# A nanobody against a MerR family regulator

A phenylalanine on a helix of the target, a MerR family transcriptional regulator from Alphaproteobacteria, lies against the starting nanobody's CDR2 loop. Every structure and outcome here reflects a computed view of the interface, with nothing measured in a lab.

Target sequence: MADDNKTYTEEEILAELRLVTRSQLSIWIREGMVRPQMQAGQPLFDEMDRTRIELISTLCHDFEVNDDALCVFLNYLDQVHTLRRDMTRLMRAIDQQPGAIRQAILDHWENS

Starting nanobody: EVQLVESGGGLVQAGGSLRLSCVASGIFSFGVLLAWYRQPPGNERDWVATILLDRTTYADSVKGRFTVSRDNAKNTLYLQMNSLEPEDTATYYCWDLEWNIWGQGTLVTVSS

Computed backbone of the complex, before any changes:
């Protein structure tokens, strides 16, 4: 529960994700595959950054995905994440409408 | 918002088996990269297994005993745990790396 807001230093990332080297992480940040916040010139990673680093490491080391394929995959993953977030926001807005309006929307949705 | 719900935990004797399930709630399905982690009492979360589409990887400590799988039609991630040992006692969590969402966990207790 409290870990949702946790941030990590570079040393913590390297300690928790043993297959990740400092040079690899630096390359991934430079290439834009990981975009941590910078605090006093040092990267500070949130949970999304940690997840992304673990994703990249898994694809690179366990599944041997090359760098070009990683870049393409990460770009599409980001697009899917954005689409899912937007759809979730839309559904919440619909749920907050009066019942008749919500039902009309759902009826049209199902008949499309 | 998407929530993950784990189930199937419980008390089992050493040498026994359990199958854990993880279902995504809401209108969206799981992403393509999913994982199981576990947190032994008083310890940090440990990686257990990862699945990318139909390809799987496992921690050395569970290899040969645990099997991760997914059923896309049921939007469900499974962890089959065989030959359980007391060291497997932990709360087990599923993780969707695309959404960076964890379930609330299901407790597995293995008695000697």

Numbering is sequential along each chain, without an antibody scheme. All swaps are in the binder, and each candidate is compared with the baseline, the best design so far.

## Ser29Gln, Thr56Leu, Asn100Tyr

If the binder takes glutamine in place of Ser29, leucine in place of Thr56 and tyrosine in place of Asn100, predicted binding weakens. In the baseline, Ser29's backbone hydrogen-bonds to target Arg84, Thr56 grazes target Phe63, and Asn100 hydrogen-bonds to target Thr51. The candidate has no reliable pose to explain the loss, and is dropped.

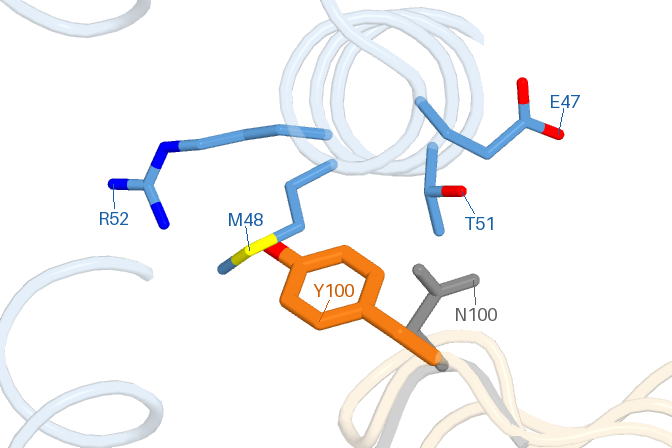
Tyrosine in place of Asn100 near target Thr51 and Arg52, with the old side chain gray, the new one orange and target residues blue. Only one of the repeated predictions is pictured each time, with dashes for its possible hydrogen bonds; only those that persist from model to model count as bonds in the text.

## Thr57Ala, Asn100Gln

Alanine in place of Thr57 and glutamine in place of Asn100 leave the binder about as potent in prediction. Ala57 still rests on target Asp62 and Phe63, suggesting that a methyl group suffices there. Gln100 loses the hydrogen bond to target Thr51, and the pose shifts. The baseline stands.

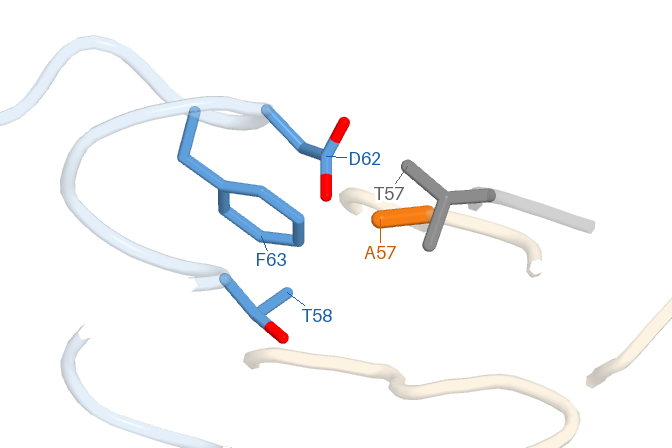
Alanine in place of Thr57 beside target Asp62 and Phe63.

## Ser29Asp, Leu97Phe, Asn100Gln

Aspartate in place of Ser29, phenylalanine in place of Leu97 and glutamine in place of Asn100 send predicted binding up. Leu97 packs only against target Leu55; in a shifted pose, Phe97 also reaches target Arg52, Ile56, Leu74 and Leu77. Asp29 and Gln100 merely brush the target, so a ring filling this largely hydrophobic patch is the likeliest explanation, though untested alone. All three swaps carry forward.

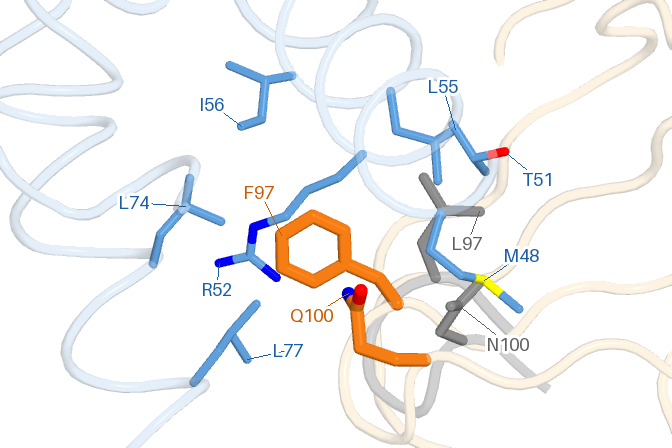
Phenylalanine in place of Leu97 and glutamine in place of Asn100, with target Met48, Arg52, Leu55 and Leu77.

## Leu52Tyr, Glu98Leu

With tyrosine in place of Leu52 and leucine in place of Glu98, the candidate is predicted to perform far worse, and no dependable pose emerges. Tyrosine may crowd Leu52's spot against target Phe63 and Phe73, while leucine cannot keep Glu98's salt bridge to target Arg84. Neither swap is kept.

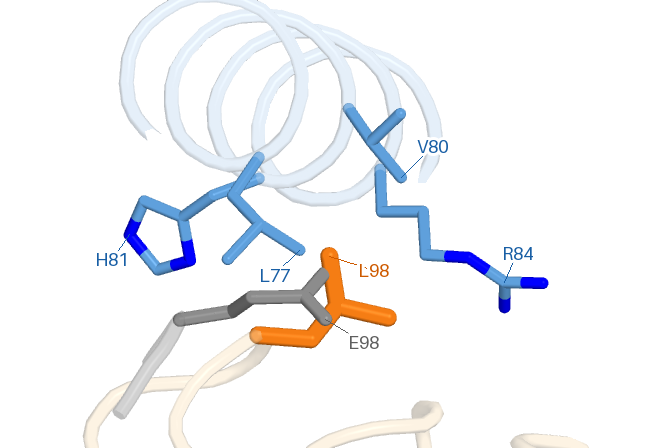
Leucine in place of Glu98 near target Leu77, His81 and Arg84.

## Gly31Phe, Leu53Val, Glu98Met

Given phenylalanine in place of Gly31, valine in place of Leu53 and methionine in place of Glu98, the binder is expected to bind more tightly. Met98 gives up the salt bridge but lies against target Leu77 and Val80, keeping a backbone hydrogen bond to target His81. Phe31 and Val53 make no lasting contact, so any contribution is probably indirect. Binder Tyr37 regains an earlier hydrogen bond to target Glu54. This becomes the baseline.

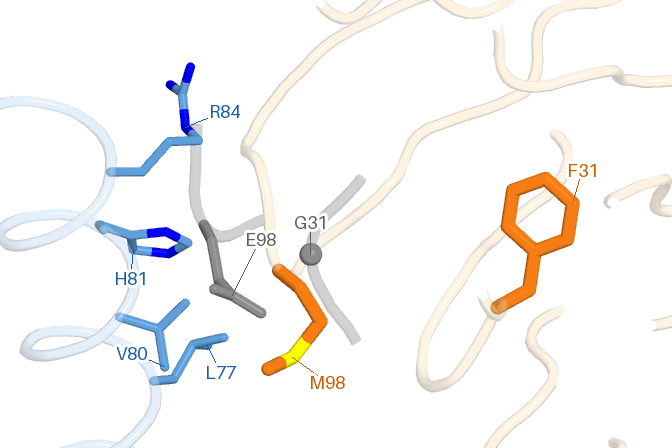
Methionine in place of Glu98 and phenylalanine in place of Gly31, with target Leu77, Val80, His81 and Arg84.

## Leu33Val, Leu52Ala, Phe97Tyr

If valine goes in place of Leu33, alanine in place of Leu52 and tyrosine in place of Phe97, modelled binding weakens. The shortened side chains at 33 and 52 lose target Phe73 and Phe63, respectively. Tyr97 hydrogen-bonds to target Arg52, but the pose moves and binder Tyr37 leaves target Glu54. The new bond apparently cannot offset these losses, and the baseline stays.

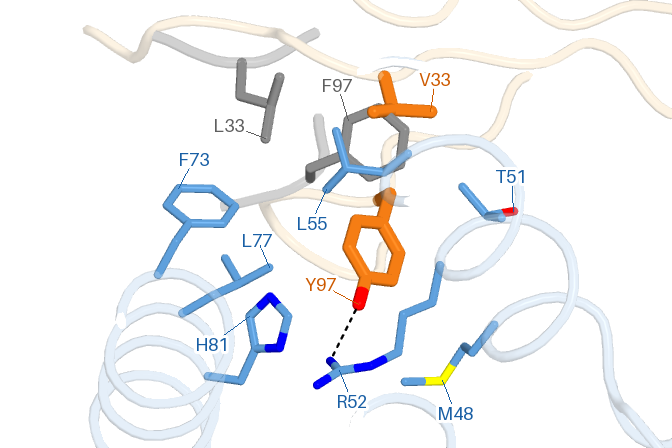
Tyrosine in place of Phe97 and valine in place of Leu33, with target Arg52, Leu55 and Phe73.

## Leu33Tyr, Thr56Asp, Met98Ile

Tyrosine in place of Leu33, aspartate in place of Thr56 and isoleucine in place of Met98 make the binder far less potent in prediction, with no credible pose. Tyrosine may overfill Leu33's space against target Leu55 and Phe73. Charge near target Phe63 or branching beside target Leu77 could also hurt. All three are discarded.

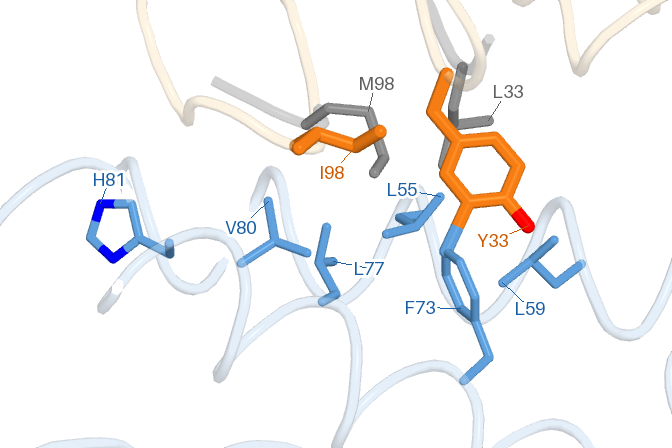
Isoleucine in place of Met98 and tyrosine in place of Leu33, with target Leu55, Phe73, Leu77 and Val80.

## Arg55Lys, Trp95Arg

Lysine in place of Arg55 and arginine in place of Trp95 bring predicted binding down. Lys55 still leans on target Phe63. Arg95 trades tryptophan's packing on target Met48 and Thr51 for a salt bridge to target Glu54, but the pose shifts and binder Glu44 and Arg45 lose hydrogen bonds. A new charge pair is no guarantee of gain, and the baseline holds.

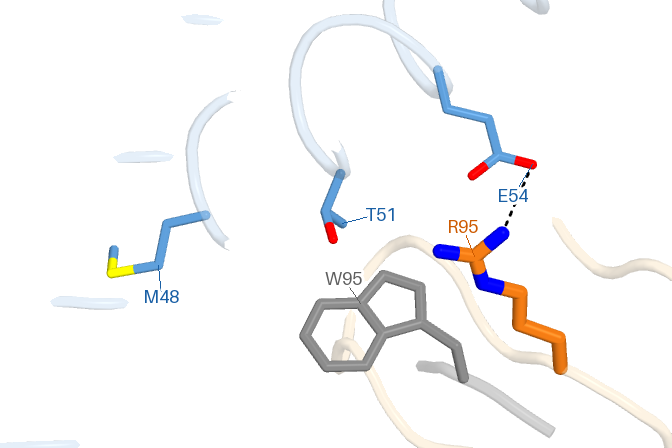
Arginine in place of Trp95 with target Met48, Thr51 and Glu54.

## Trp95Met, Met98Glu

The form with methionine in place of Trp95 and glutamate in place of Met98 is predicted to outperform the baseline. Met95 only skims target Thr51, while the restored Glu98 lies against target Val80 and Arg84. Binder Leu33 gains target Leu77, and binder Glu1 forms a salt bridge with target Arg92. Removing the bulky ring may help the surfaces settle together, though the swaps cannot be separated. Both carry forward.

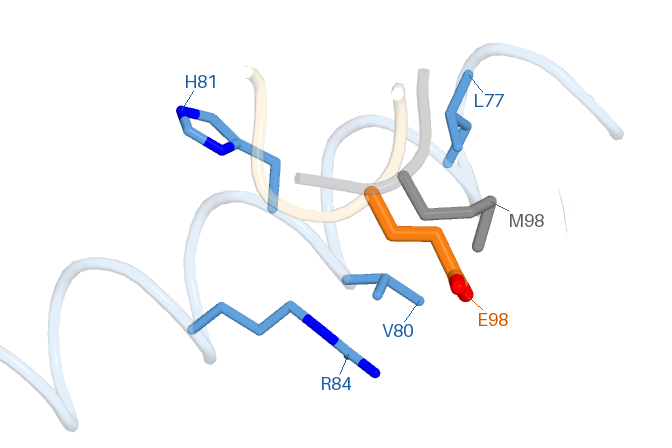
Glutamate in place of Met98 near target Val80 and Arg84.

## Leu33Tyr, Met95His, Trp99Tyr

With tyrosine in place of Leu33, histidine in place of Met95 and tyrosine in place of Trp99, the binder is expected to bind far more loosely. No trustworthy pose forms. Tyr33 again accompanies a collapse, consistent with crowding against target Leu55, Phe73 and Leu77, but disturbing Trp99's packing on target Arg84 could also matter. The baseline stays.

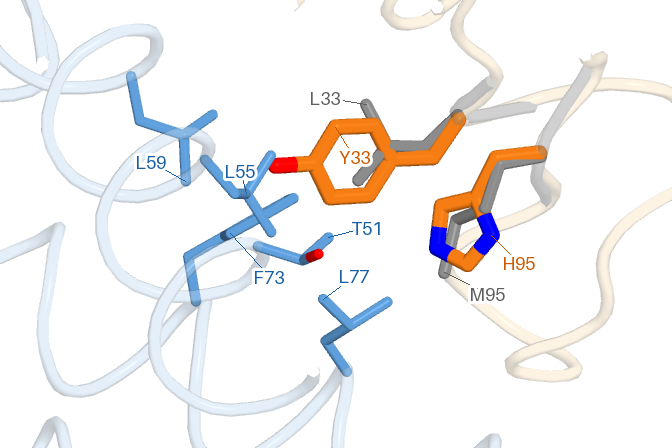
Tyrosine in place of Leu33 and histidine in place of Met95, laid onto the earlier pose beside target Thr51, Leu55 and Phe73.

## Phe28Asp, Leu33Val

If aspartate is introduced in place of Phe28 and valine in place of Leu33, predicted binding weakens. Asp28 loses the ring's contact with target Met87, and Val33 falls short of target Leu77. Binder Asp29 gains a salt bridge to target Arg84, which seemingly does not repay the lost hydrophobic packing. Both swaps are dropped.

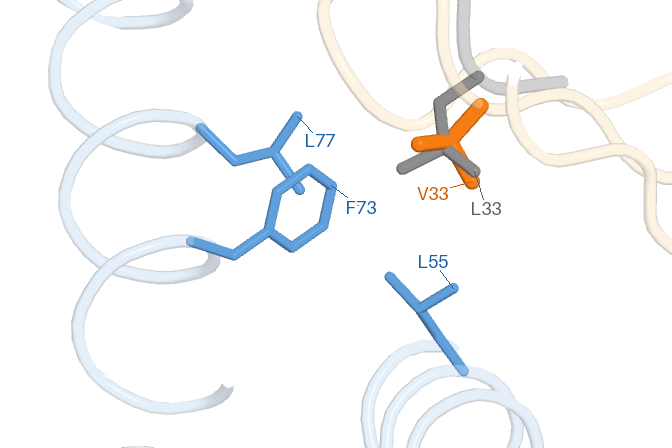
Valine in place of Leu33 with target Leu55, Phe73 and Leu77.

## Arg55Ser, Phe97Trp, Gln100Gly

Serine in place of Arg55, tryptophan in place of Phe97 and glycine in place of Gln100 render the binder far less potent in the model. Trp97 keeps phenylalanine's contacts and adds target Arg52. However, Ser55 loses arginine's hydrogen bond to the backbone of target Phe63, and Gly100 loses glutamine's to target His81. Those bonds may explain the drop, although tryptophan could contribute. The baseline stands.

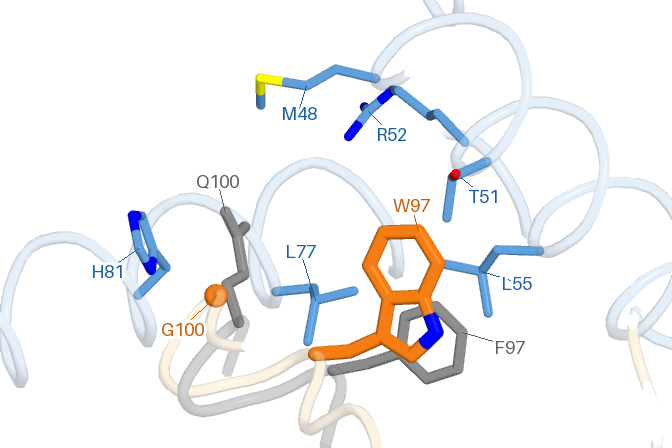
Tryptophan in place of Phe97 and glycine in place of Gln100, with target Arg52, Leu55, Leu77 and His81.

## Thr50Ile, Thr57Pro

Isoleucine in place of Thr50 and proline in place of Thr57 send predicted binding sharply down, leaving no reliable pose. Both threonines touch target Phe63, and Thr57 hydrogen-bonds to target Asp62. Isoleucine adds bulk and proline restricts the backbone, so either might distort CDR2. Neither is kept.

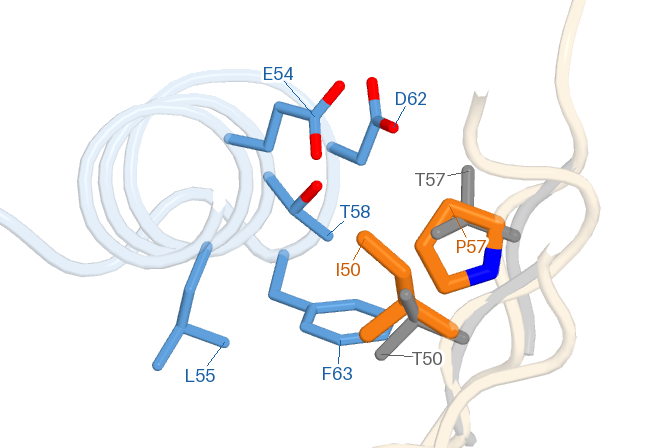
Proline in place of Thr57 and isoleucine in place of Thr50, laid onto the earlier pose near target Thr58, Asp62 and Phe63.

## Thr57Glu, Glu98Tyr

With glutamate in place of Thr57 and tyrosine in place of Glu98, the candidate performs far worse in prediction and finds no convincing pose. Glu57 would put negative charge beside target Asp62, while Tyr98 would bring a bulky ring to target Val80 and Arg84. The baseline is unchanged.

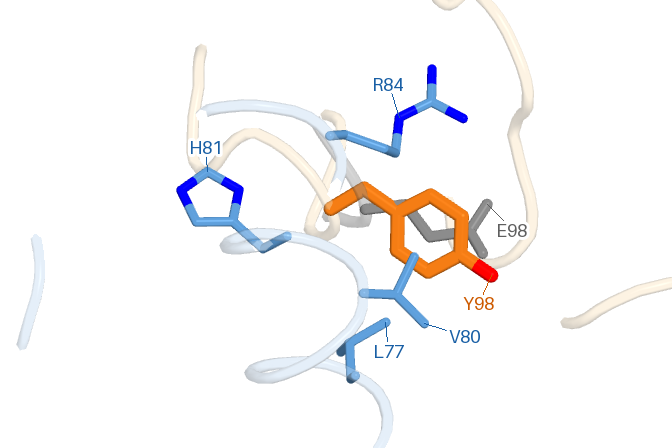
Tyrosine in place of Glu98 near target Val80 and Arg84.

## Leu52Met, Gln100Lys

Given methionine in place of Leu52 and lysine in place of Gln100, the binder is expected to bind far more loosely. These swaps disturb packing on target Phe63 and the hydrogen bond to target His81, respectively. Without a dependable pose, the size of the drop goes unexplained. Both are discarded.

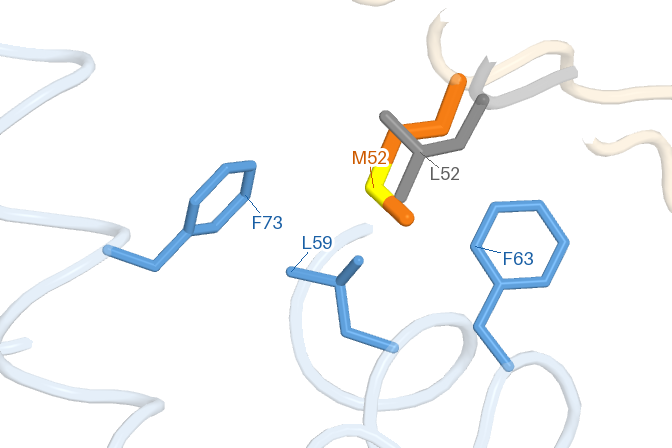
Methionine in place of Leu52 with target Leu59, Phe63 and Phe73.

## Arg55Val, Thr57Ile, Glu98Gln

If the binder takes valine in place of Arg55, isoleucine in place of Thr57 and glutamine in place of Glu98, modelled binding weakens greatly and the pose becomes uncertain. The side chains at 55 and 57 can no longer hydrogen-bond to target Phe63 and Asp62, and Gln98 removes a charge facing target Arg84. No single cause stands out, and the baseline stays.

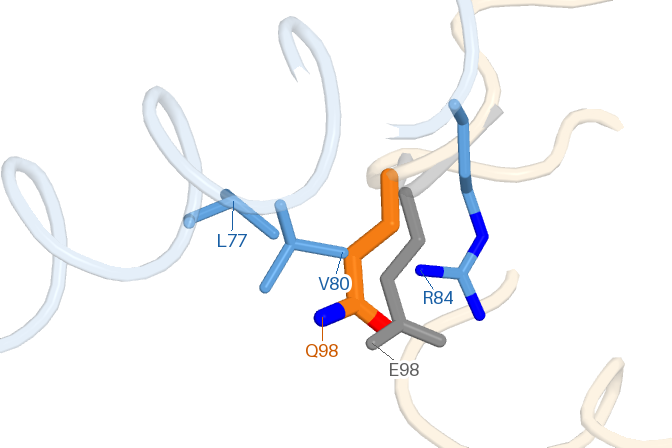
Glutamine in place of Glu98, laid onto the earlier pose near target Val80 and Arg84.

## Asp54Glu, Thr57Ala

Glutamate in place of Asp54 and alanine in place of Thr57 make the binder more potent in prediction. Ala57 loses the hydrogen bond to target Asp62 but still packs against it and target Phe63, so small size may matter more than polarity. Binder position 54 has no steady contact before or after, and binder Arg45 gains target Met1. These contacts do not clearly explain the gain. Both swaps are kept.

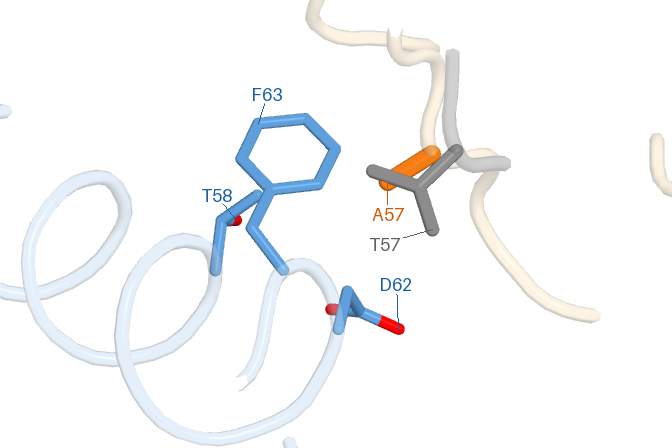
Alanine in place of Thr57 with target Thr58, Asp62 and Phe63.

## What the target wants

That last candidate is the best overall, predicted to bind far better than the start, with a confidently modelled interface. It carries Asp29, Phe31, Val53, Glu54, Ala57, Met95, Phe97 and Gln100.

Final nanobody: EVQLVESGGGLVQAGGSLRLSCVASGIFDFFVLLAWYRQPPGNERDWVATILVERTAYADSVKGRFTVSRDNAKNTLYLQMNSLEPEDTATYYCMDFEWQIWGQGTLVTVSS

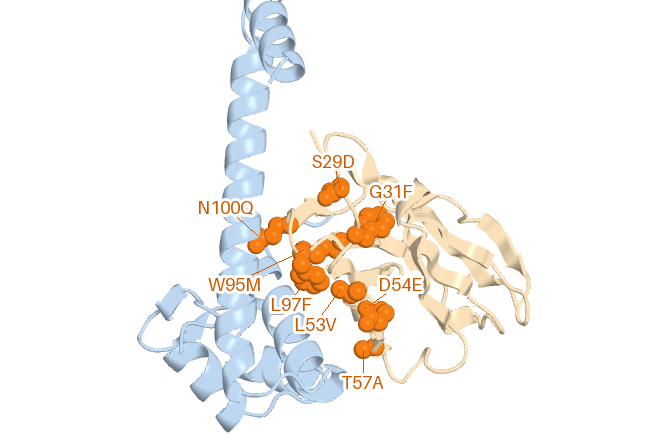
The final complex, target pale blue and binder pale orange, with side chains that differ from the start as orange spheres.

Since swaps always come in groups, preferences at single positions are inferences. The predictions favor binder Phe97 and Leu33 on the hydrophobic patch around target Leu55, Phe73 and Leu77. Around target Phe63, they favor Leu52, a hydrogen-bonding Arg55 and small residues at 50 and 57.

Polar contacts frame this packing. Binder Gln100 hydrogen-bonds to target His81, and Glu98 pairs with target Arg84 beside binder Trp99, although methionine also serves at 98. In the binder's framework, Tyr37, Glu44 and Arg45 engage target Glu54, Lys6 and Glu47, respectively.

The predictions argue against resizing Leu33 or Leu52, replacing Arg55, putting bulk, proline or negative charge at 57, and trading hydrophobic packing for an isolated salt bridge.